Client: The target is FabZ, the 3-hydroxyacyl-[acyl-carrier-protein] dehydratase of Buchnera aphidicola subsp. Acyrthosiphon pisum: MNVINNTLNIKKIFKILPHRYPFLLIDRVLNFEKFKYLQAIKNCSINEPYFQGHFSNEPVFPGVLIIESMAQAASILIYKSTGELNINKLYYFVGVDDTRFKKIAIPGDQIFIKVTILKSNKNILIFKNIAVVNNDIICKSKIVFAKKYLF

The starting design is an 86-residue minibinder: HSLINMEAVILFMLAILFEALEAAKKAKSLKEARKDFKRIAKKKYRQFSKEYPENAKLFKSKVKATKQDFELYLKQLFPKEEKKLR

Where does it sit?

Consultant: Its first helix lies against the target's Phe23, Tyr50, His54, Pro62 and Val64. Its third follows the target's strand from Phe93 to Val96, then the loop from Thr99 to Ile104. The structures are models, so every binding effect here is a prediction rather than a measurement.

Client: Briefly, how does lysine in place of Gln76 alter binding?

Consultant: It boosts predicted binding and is carried forward. Both side chains rest on the target's Ile104 from the third helix. Binder residues Phe18, Ser61 and Lys62 each lose a contact, so the contacts don't explain the gain.

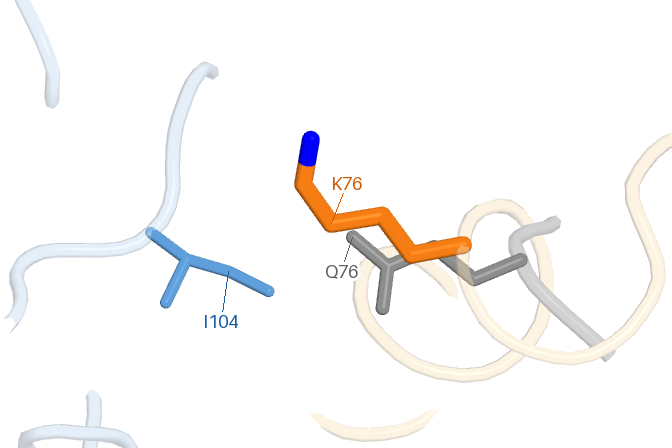
Lysine in place of Gln76 beside the target's Ile104, with the old side chain gray, the new one orange and target residues blue. Only one of the repeated predictions is pictured each time, with dashes for its possible hydrogen bonds; some don't hold up in repeat predictions, and the text doesn't count them.

Client: Does leucine in place of Phe18 cost us anything?

Consultant: Yes, the model loses binding, so phenylalanine stays. In the current lead, this first-helix ring touches the target's Phe55 and Pro62. Leucine meets His54 and Phe55 but misses Pro62, and probably fills the space less well.

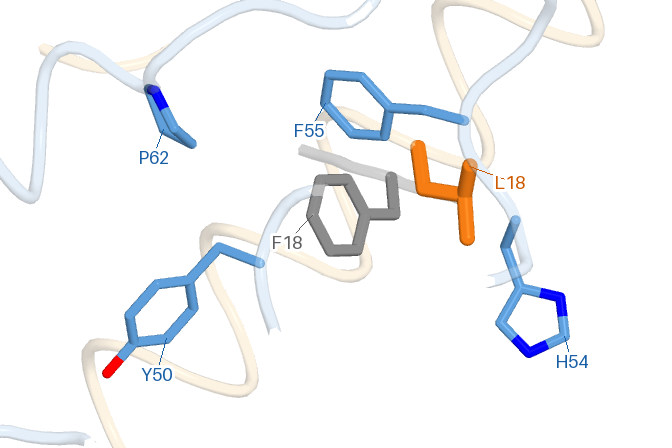
Leucine in place of Phe18, with the target's Tyr50, His54, Phe55 and Pro62.

Client: Does methionine in place of Leu21 weaken or strengthen the association?

Consultant: It is predicted to weaken it, and we keep leucine. Either side chain reaches the target's Phe55 from the first helix. The binder's Phe18 gains the target's His54, while its Tyr73 leaves Val60. Flexible methionine may pack less snugly than branched leucine.

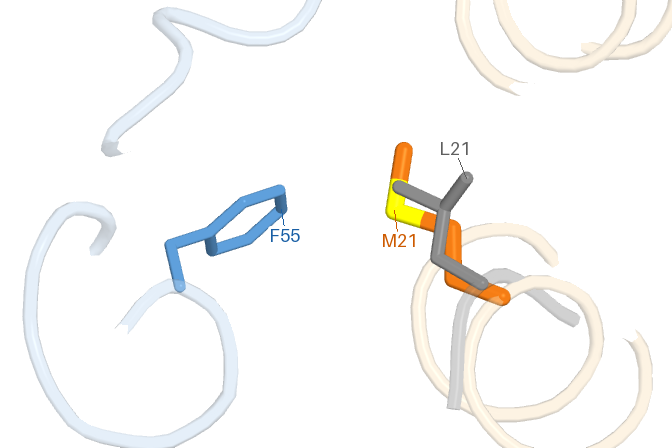
Methionine in place of Leu21, beside the target's Phe55.

Client: With alanine in place of Tyr73, how does binding compare with the current lead?

Consultant: It is expected to be weaker, so tyrosine remains. The ring extends from the third helix over the target's Val60 and Ile104, whereas alanine makes no lasting contact. Leaving those nonpolar side chains uncovered is the likely cost.

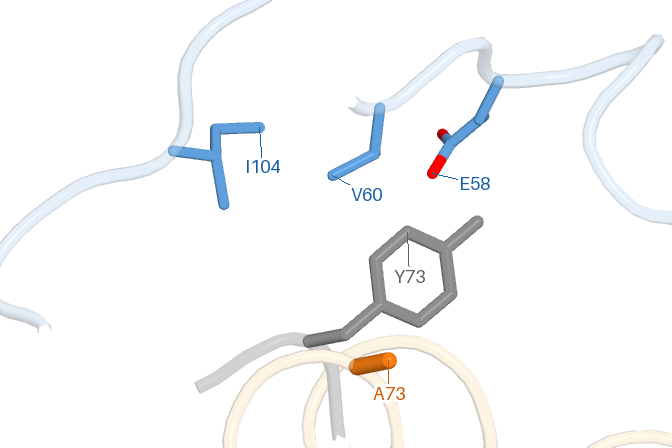
Alanine in place of Tyr73, with the target's Glu58, Val60 and Ile104.

Client: Suppose we put histidine in place of Leu3. What happens?

Consultant: Predicted binding stays about the same, and the change is not kept. Leucine, in the binder's opening loop, touches the target's Pro18 and His19, while histidine finds no stable partner. Those contacts seem to add little.

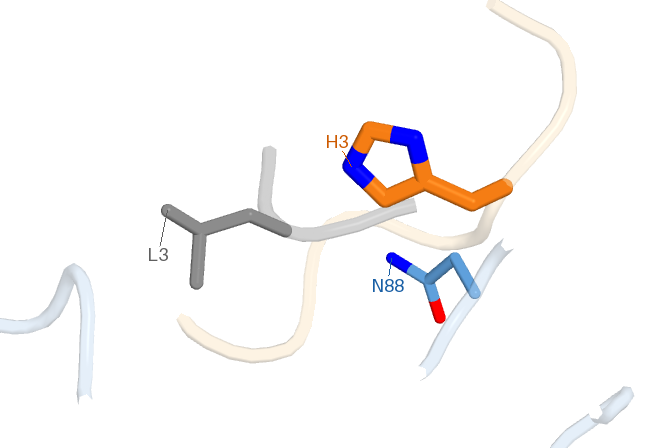
Histidine in place of Leu3 near the target's Asn88, with the old binder superimposed on the new pose.

Client: What does aspartate in place of Gln68 do?

Consultant: It improves computed binding and joins the current lead. On the third helix, glutamine hydrogen-bonds to the backbone of the target's Thr99 and touches Phe101. Aspartate bonds to the Phe101 backbone instead and lies against both that residue and Arg100, whose positive charge plausibly suits it. Elsewhere, the binder's Ser61 regains a backbone hydrogen bond to the target's Val96, and its Lys62 forms a salt bridge with the target's Glu68.

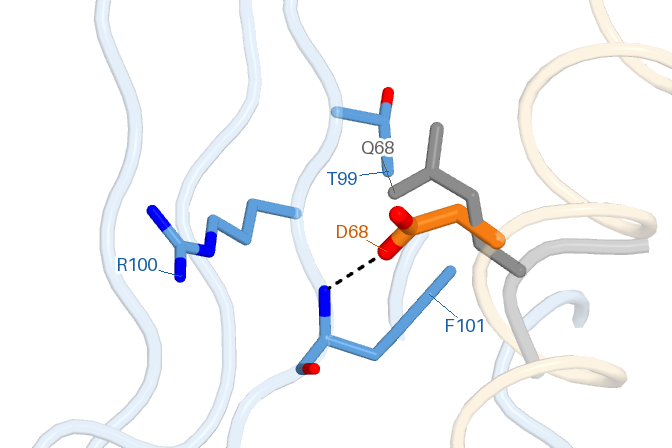
Aspartate in place of Gln68, with the target's Thr99, Arg100 and Phe101.

Client: Is there a price for histidine in place of Phe18?

Consultant: Yes, a large predicted loss, so we leave it out. Phenylalanine now spans the target's His54 and Pro62, and histidine retains only His54. The binder's Leu21 and Lys25 also come off the target's Phe55. A smaller, polar ring seems a poor match for this patch.

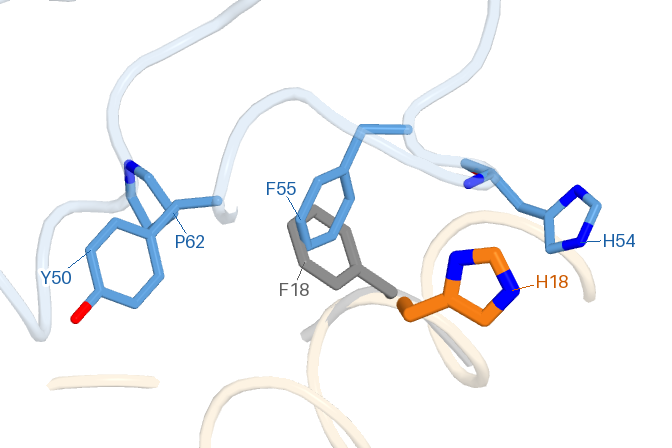
Histidine in place of Phe18, with the target's Tyr50, His54, Phe55 and Pro62.

Client: Does alanine in place of Glu7 tighten or loosen the association?

Consultant: It loosens it greatly in the prediction, so glutamate stays. Glu7 lies against the target's Phe23 from early in the first helix. With alanine, the binder has no reliable modelled position, and that single contact hardly explains so large an effect.

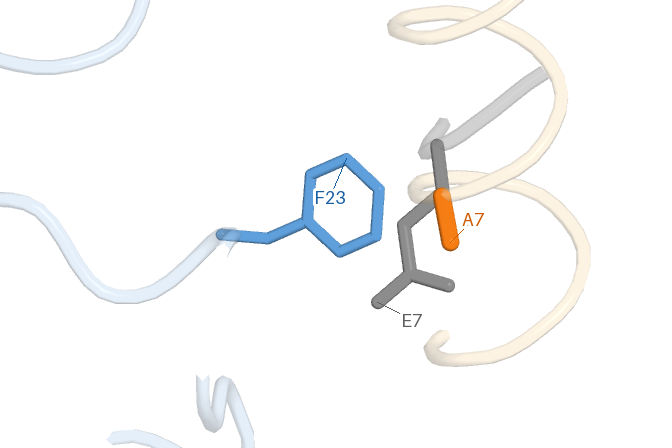
Alanine in place of Glu7, beside the target's Phe23.

Client: How does a variant with leucine in place of Glu7 and lysine in place of Ser61 compare?

Consultant: It is predicted to bind far more weakly, and neither change is kept. In the current lead, Glu7 meets the target's Phe23, while Ser61 sits against Gly95 and Val96 and bonds to the latter's backbone. The variant cannot be placed with confidence. Lysine might crowd that strand, but this trial cannot separate the two changes.

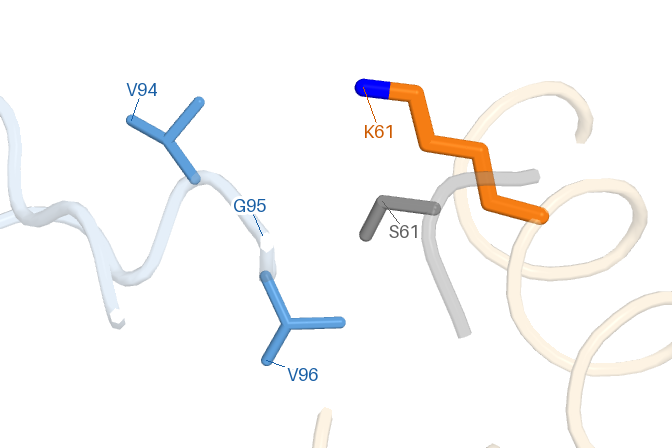
Lysine in place of Ser61, with the target's Val94, Gly95 and Val96.

Client: What if we introduce tyrosine in place of Ser2 and isoleucine in place of Leu14?

Consultant: Predicted binding increases, and both go forward. Serine has no consistent contact, whereas tyrosine reaches from the opening loop to the target's Tyr92 and Phe93, hydrogen-bonding to the Phe93 backbone. In the first helix, isoleucine keeps leucine's contact with the target's Pro62 and trades Val64 for Tyr50. The binder's Tyr73 also gains a bond to the backbone of the target's Phe61. The credit belongs to the pair.

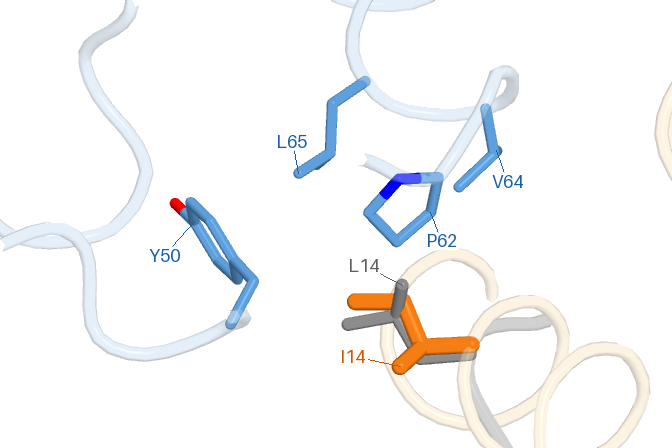
Isoleucine in place of Leu14, with the target's Tyr50, Pro62, Val64 and Leu65.

Client: How does glutamine in place of Phe18 affect binding?

Consultant: It sharply erodes modelled binding and is set aside. Phenylalanine covers the target's His54, Val60 and Pro62, while glutamine touches His54 and Phe55. The polar links made by the binder's Ser61 and Lys62 also disappear. An amide probably cannot replace a broad nonpolar face.

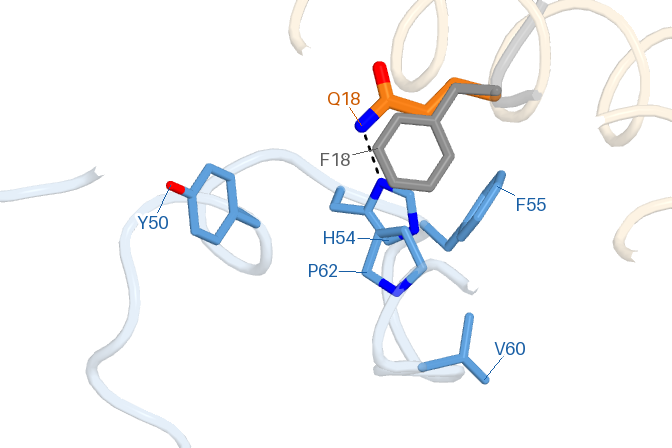
Glutamine in place of Phe18, with the target's Tyr50, His54, Phe55, Val60 and Pro62.

Client: Do proline in place of Glu7 and alanine in place of Phe18 cost us anything?

Consultant: Yes, much predicted binding is lost, and both are dropped. Proline still touches the target's Phe23, but alanine gives up Val60 and Pro62, meeting His54 and Phe55. The binder shifts, and its Asp68 and Tyr73 lose their hydrogen bonds to the target's backbone. Proline may disturb the helix and alanine may leave a gap, though their shares are unknown.

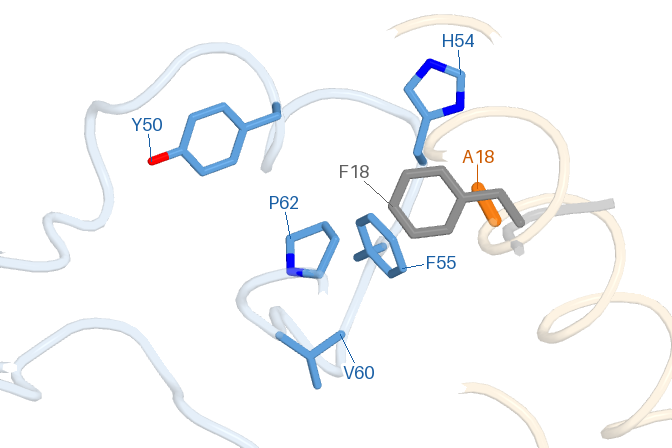
Alanine in place of Phe18, with the target's Tyr50, His54, Phe55, Val60 and Pro62.

Client: Does tyrosine in place of Glu7 strengthen or weaken the association?

Consultant: It weakens it greatly in the model, so Glu7 remains. Tyrosine keeps the contact with the target's Phe23 and adds a hydrogen bond to the Arg20 backbone, while the binder's Phe18 leaves the target's Val60. That does little to explain the drop. Every replacement tried here removes a negative charge, which may be what matters.

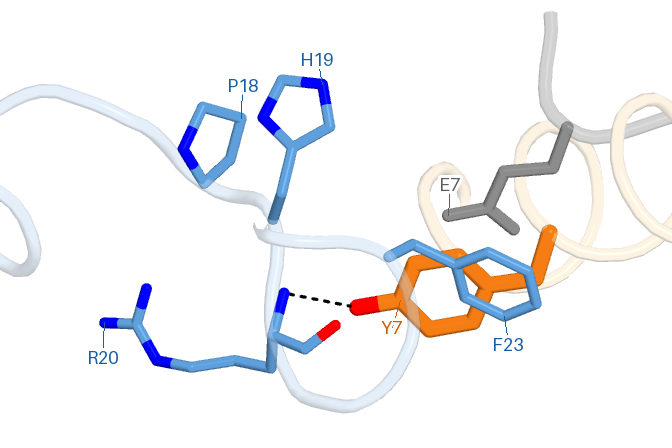
Tyrosine in place of Glu7, with the target's Pro18, His19, Arg20 and Phe23.

Client: How does phenylalanine in place of Tyr2 compare with the current lead?

Consultant: Its predicted binding is weaker, and we keep tyrosine. Phenylalanine touches the target's Asn88, abandoning Tyr92, Phe93 and the backbone hydrogen bond. Only a hydroxyl distinguishes the two, so that group probably helps position the ring.

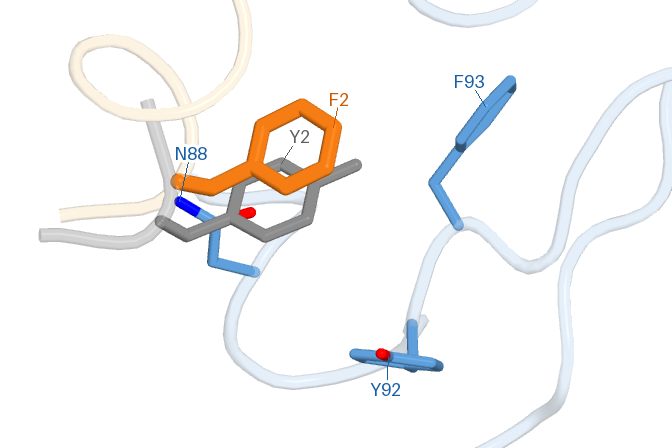
Phenylalanine in place of Tyr2, with the target's Asn88, Tyr92 and Phe93.

Client: What happens with tyrosine in place of Leu21?

Consultant: Computed binding decreases, so leucine stays. It nestles against the target's Phe55 and Val60, whereas tyrosine only grazes Phe55. The binder's Phe18, Lys25 and Tyr73 each lose a contact too. As with methionine, a longer side chain seems to fit less well.

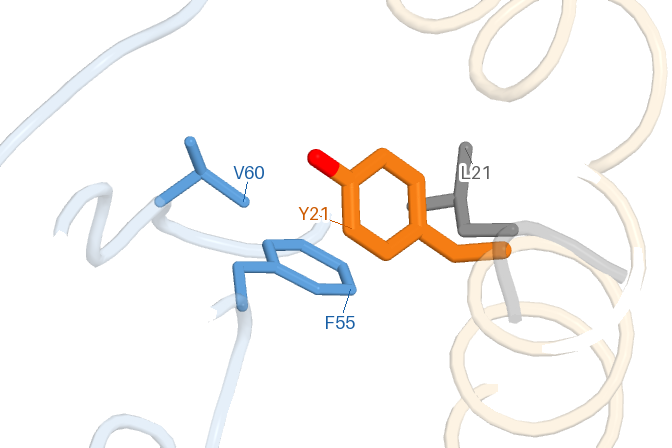
Tyrosine in place of Leu21, with the target's Phe55 and Val60.

Client: What is the effect of lysine in place of Leu72?

Consultant: It severely reduces predicted binding and is not adopted. From the third helix, leucine lies along the target's Phe101, Lys102, Lys103 and Ile104. The lysine variant has no dependable modelled position. It may both spoil nonpolar packing and bring positive charge too near the target's lysines.

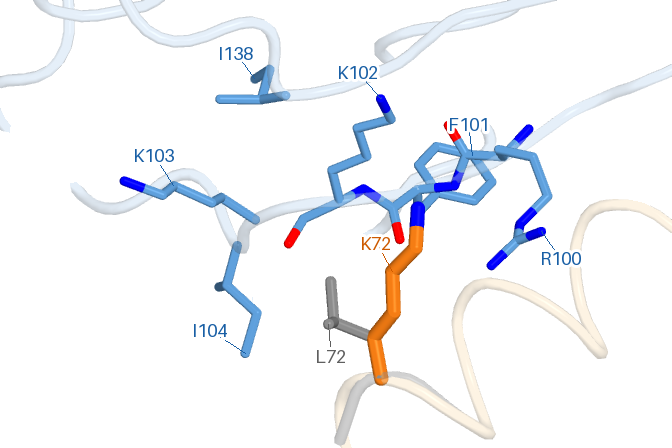
Lysine in place of Leu72, with the variant superimposed on the earlier design's pose beside the target's Arg100 through Ile104.

Client: Do we lose anything with leucine in place of Lys62?

Consultant: No, it gains predicted binding and is kept. Lysine, on the third helix, forms a salt bridge with the target's Glu68 and touches Phe93. Leucine contacts Ile67 and Val96 instead. Covering those nonpolar side chains apparently outweighs the lost charge pair.

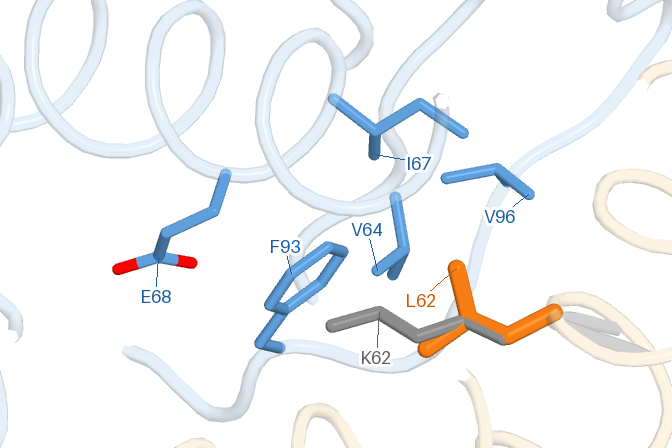
Leucine in place of Lys62, with the target's Val64, Ile67, Glu68, Phe93 and Val96.

Client: Which design is best overall?

Consultant: That last one, which is predicted to bind far better than the start, with a confidently modelled interface. It carries Tyr2, Ile14, Leu62, Asp68 and Lys76: HYLINMEAVILFMIAILFEALEAAKKAKSLKEARKDFKRIAKKKYRQFSKEYPENAKLFKSLVKATKDDFELYLKKLFPKEEKKLR

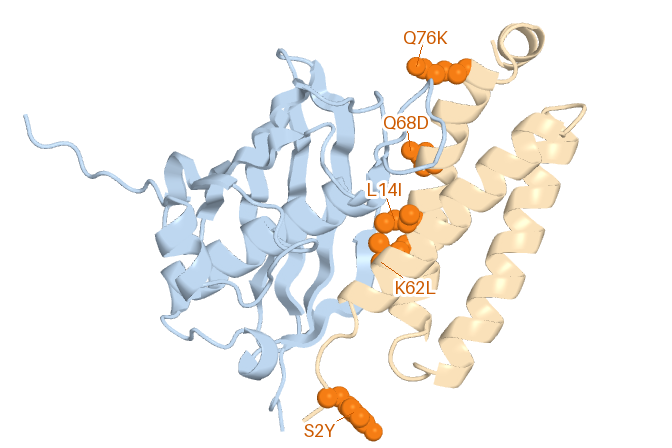
The final complex, with the target pale blue, the binder pale orange and side chains that differ from the start as orange spheres.

Client: So what does this target want from a binder?

Consultant: The predictions favor close nonpolar packing from two helices, with polar groups meeting the target's backbone and charged residues. On the first helix, that means Phe18 against the target's His54, Val60 and Pro62, and Leu21 against Phe55 and Val60. They also favor Glu7, for unclear reasons.

On the third helix, they favor Leu62 at the target's Ile67 and Val96, Leu72 along Phe101 to Ile104, and Tyr73 over Val60 and Ile104. In the final model, the binder's Asp68 and Lys76 form salt bridges with the target's Arg100 and Glu58, respectively, and its Ser61 bonds to the Val96 backbone.

Ile14 is supported only alongside Tyr2. Tyrosine is preferred to phenylalanine at binder position 2, although in the final model it is Ile4 that rests on the target's Tyr92 and Phe93.

The predictions argue against replacing Glu7, smaller or polar residues at binder position 18, longer ones at 21, lysine at 72 and trimming the ring from 73.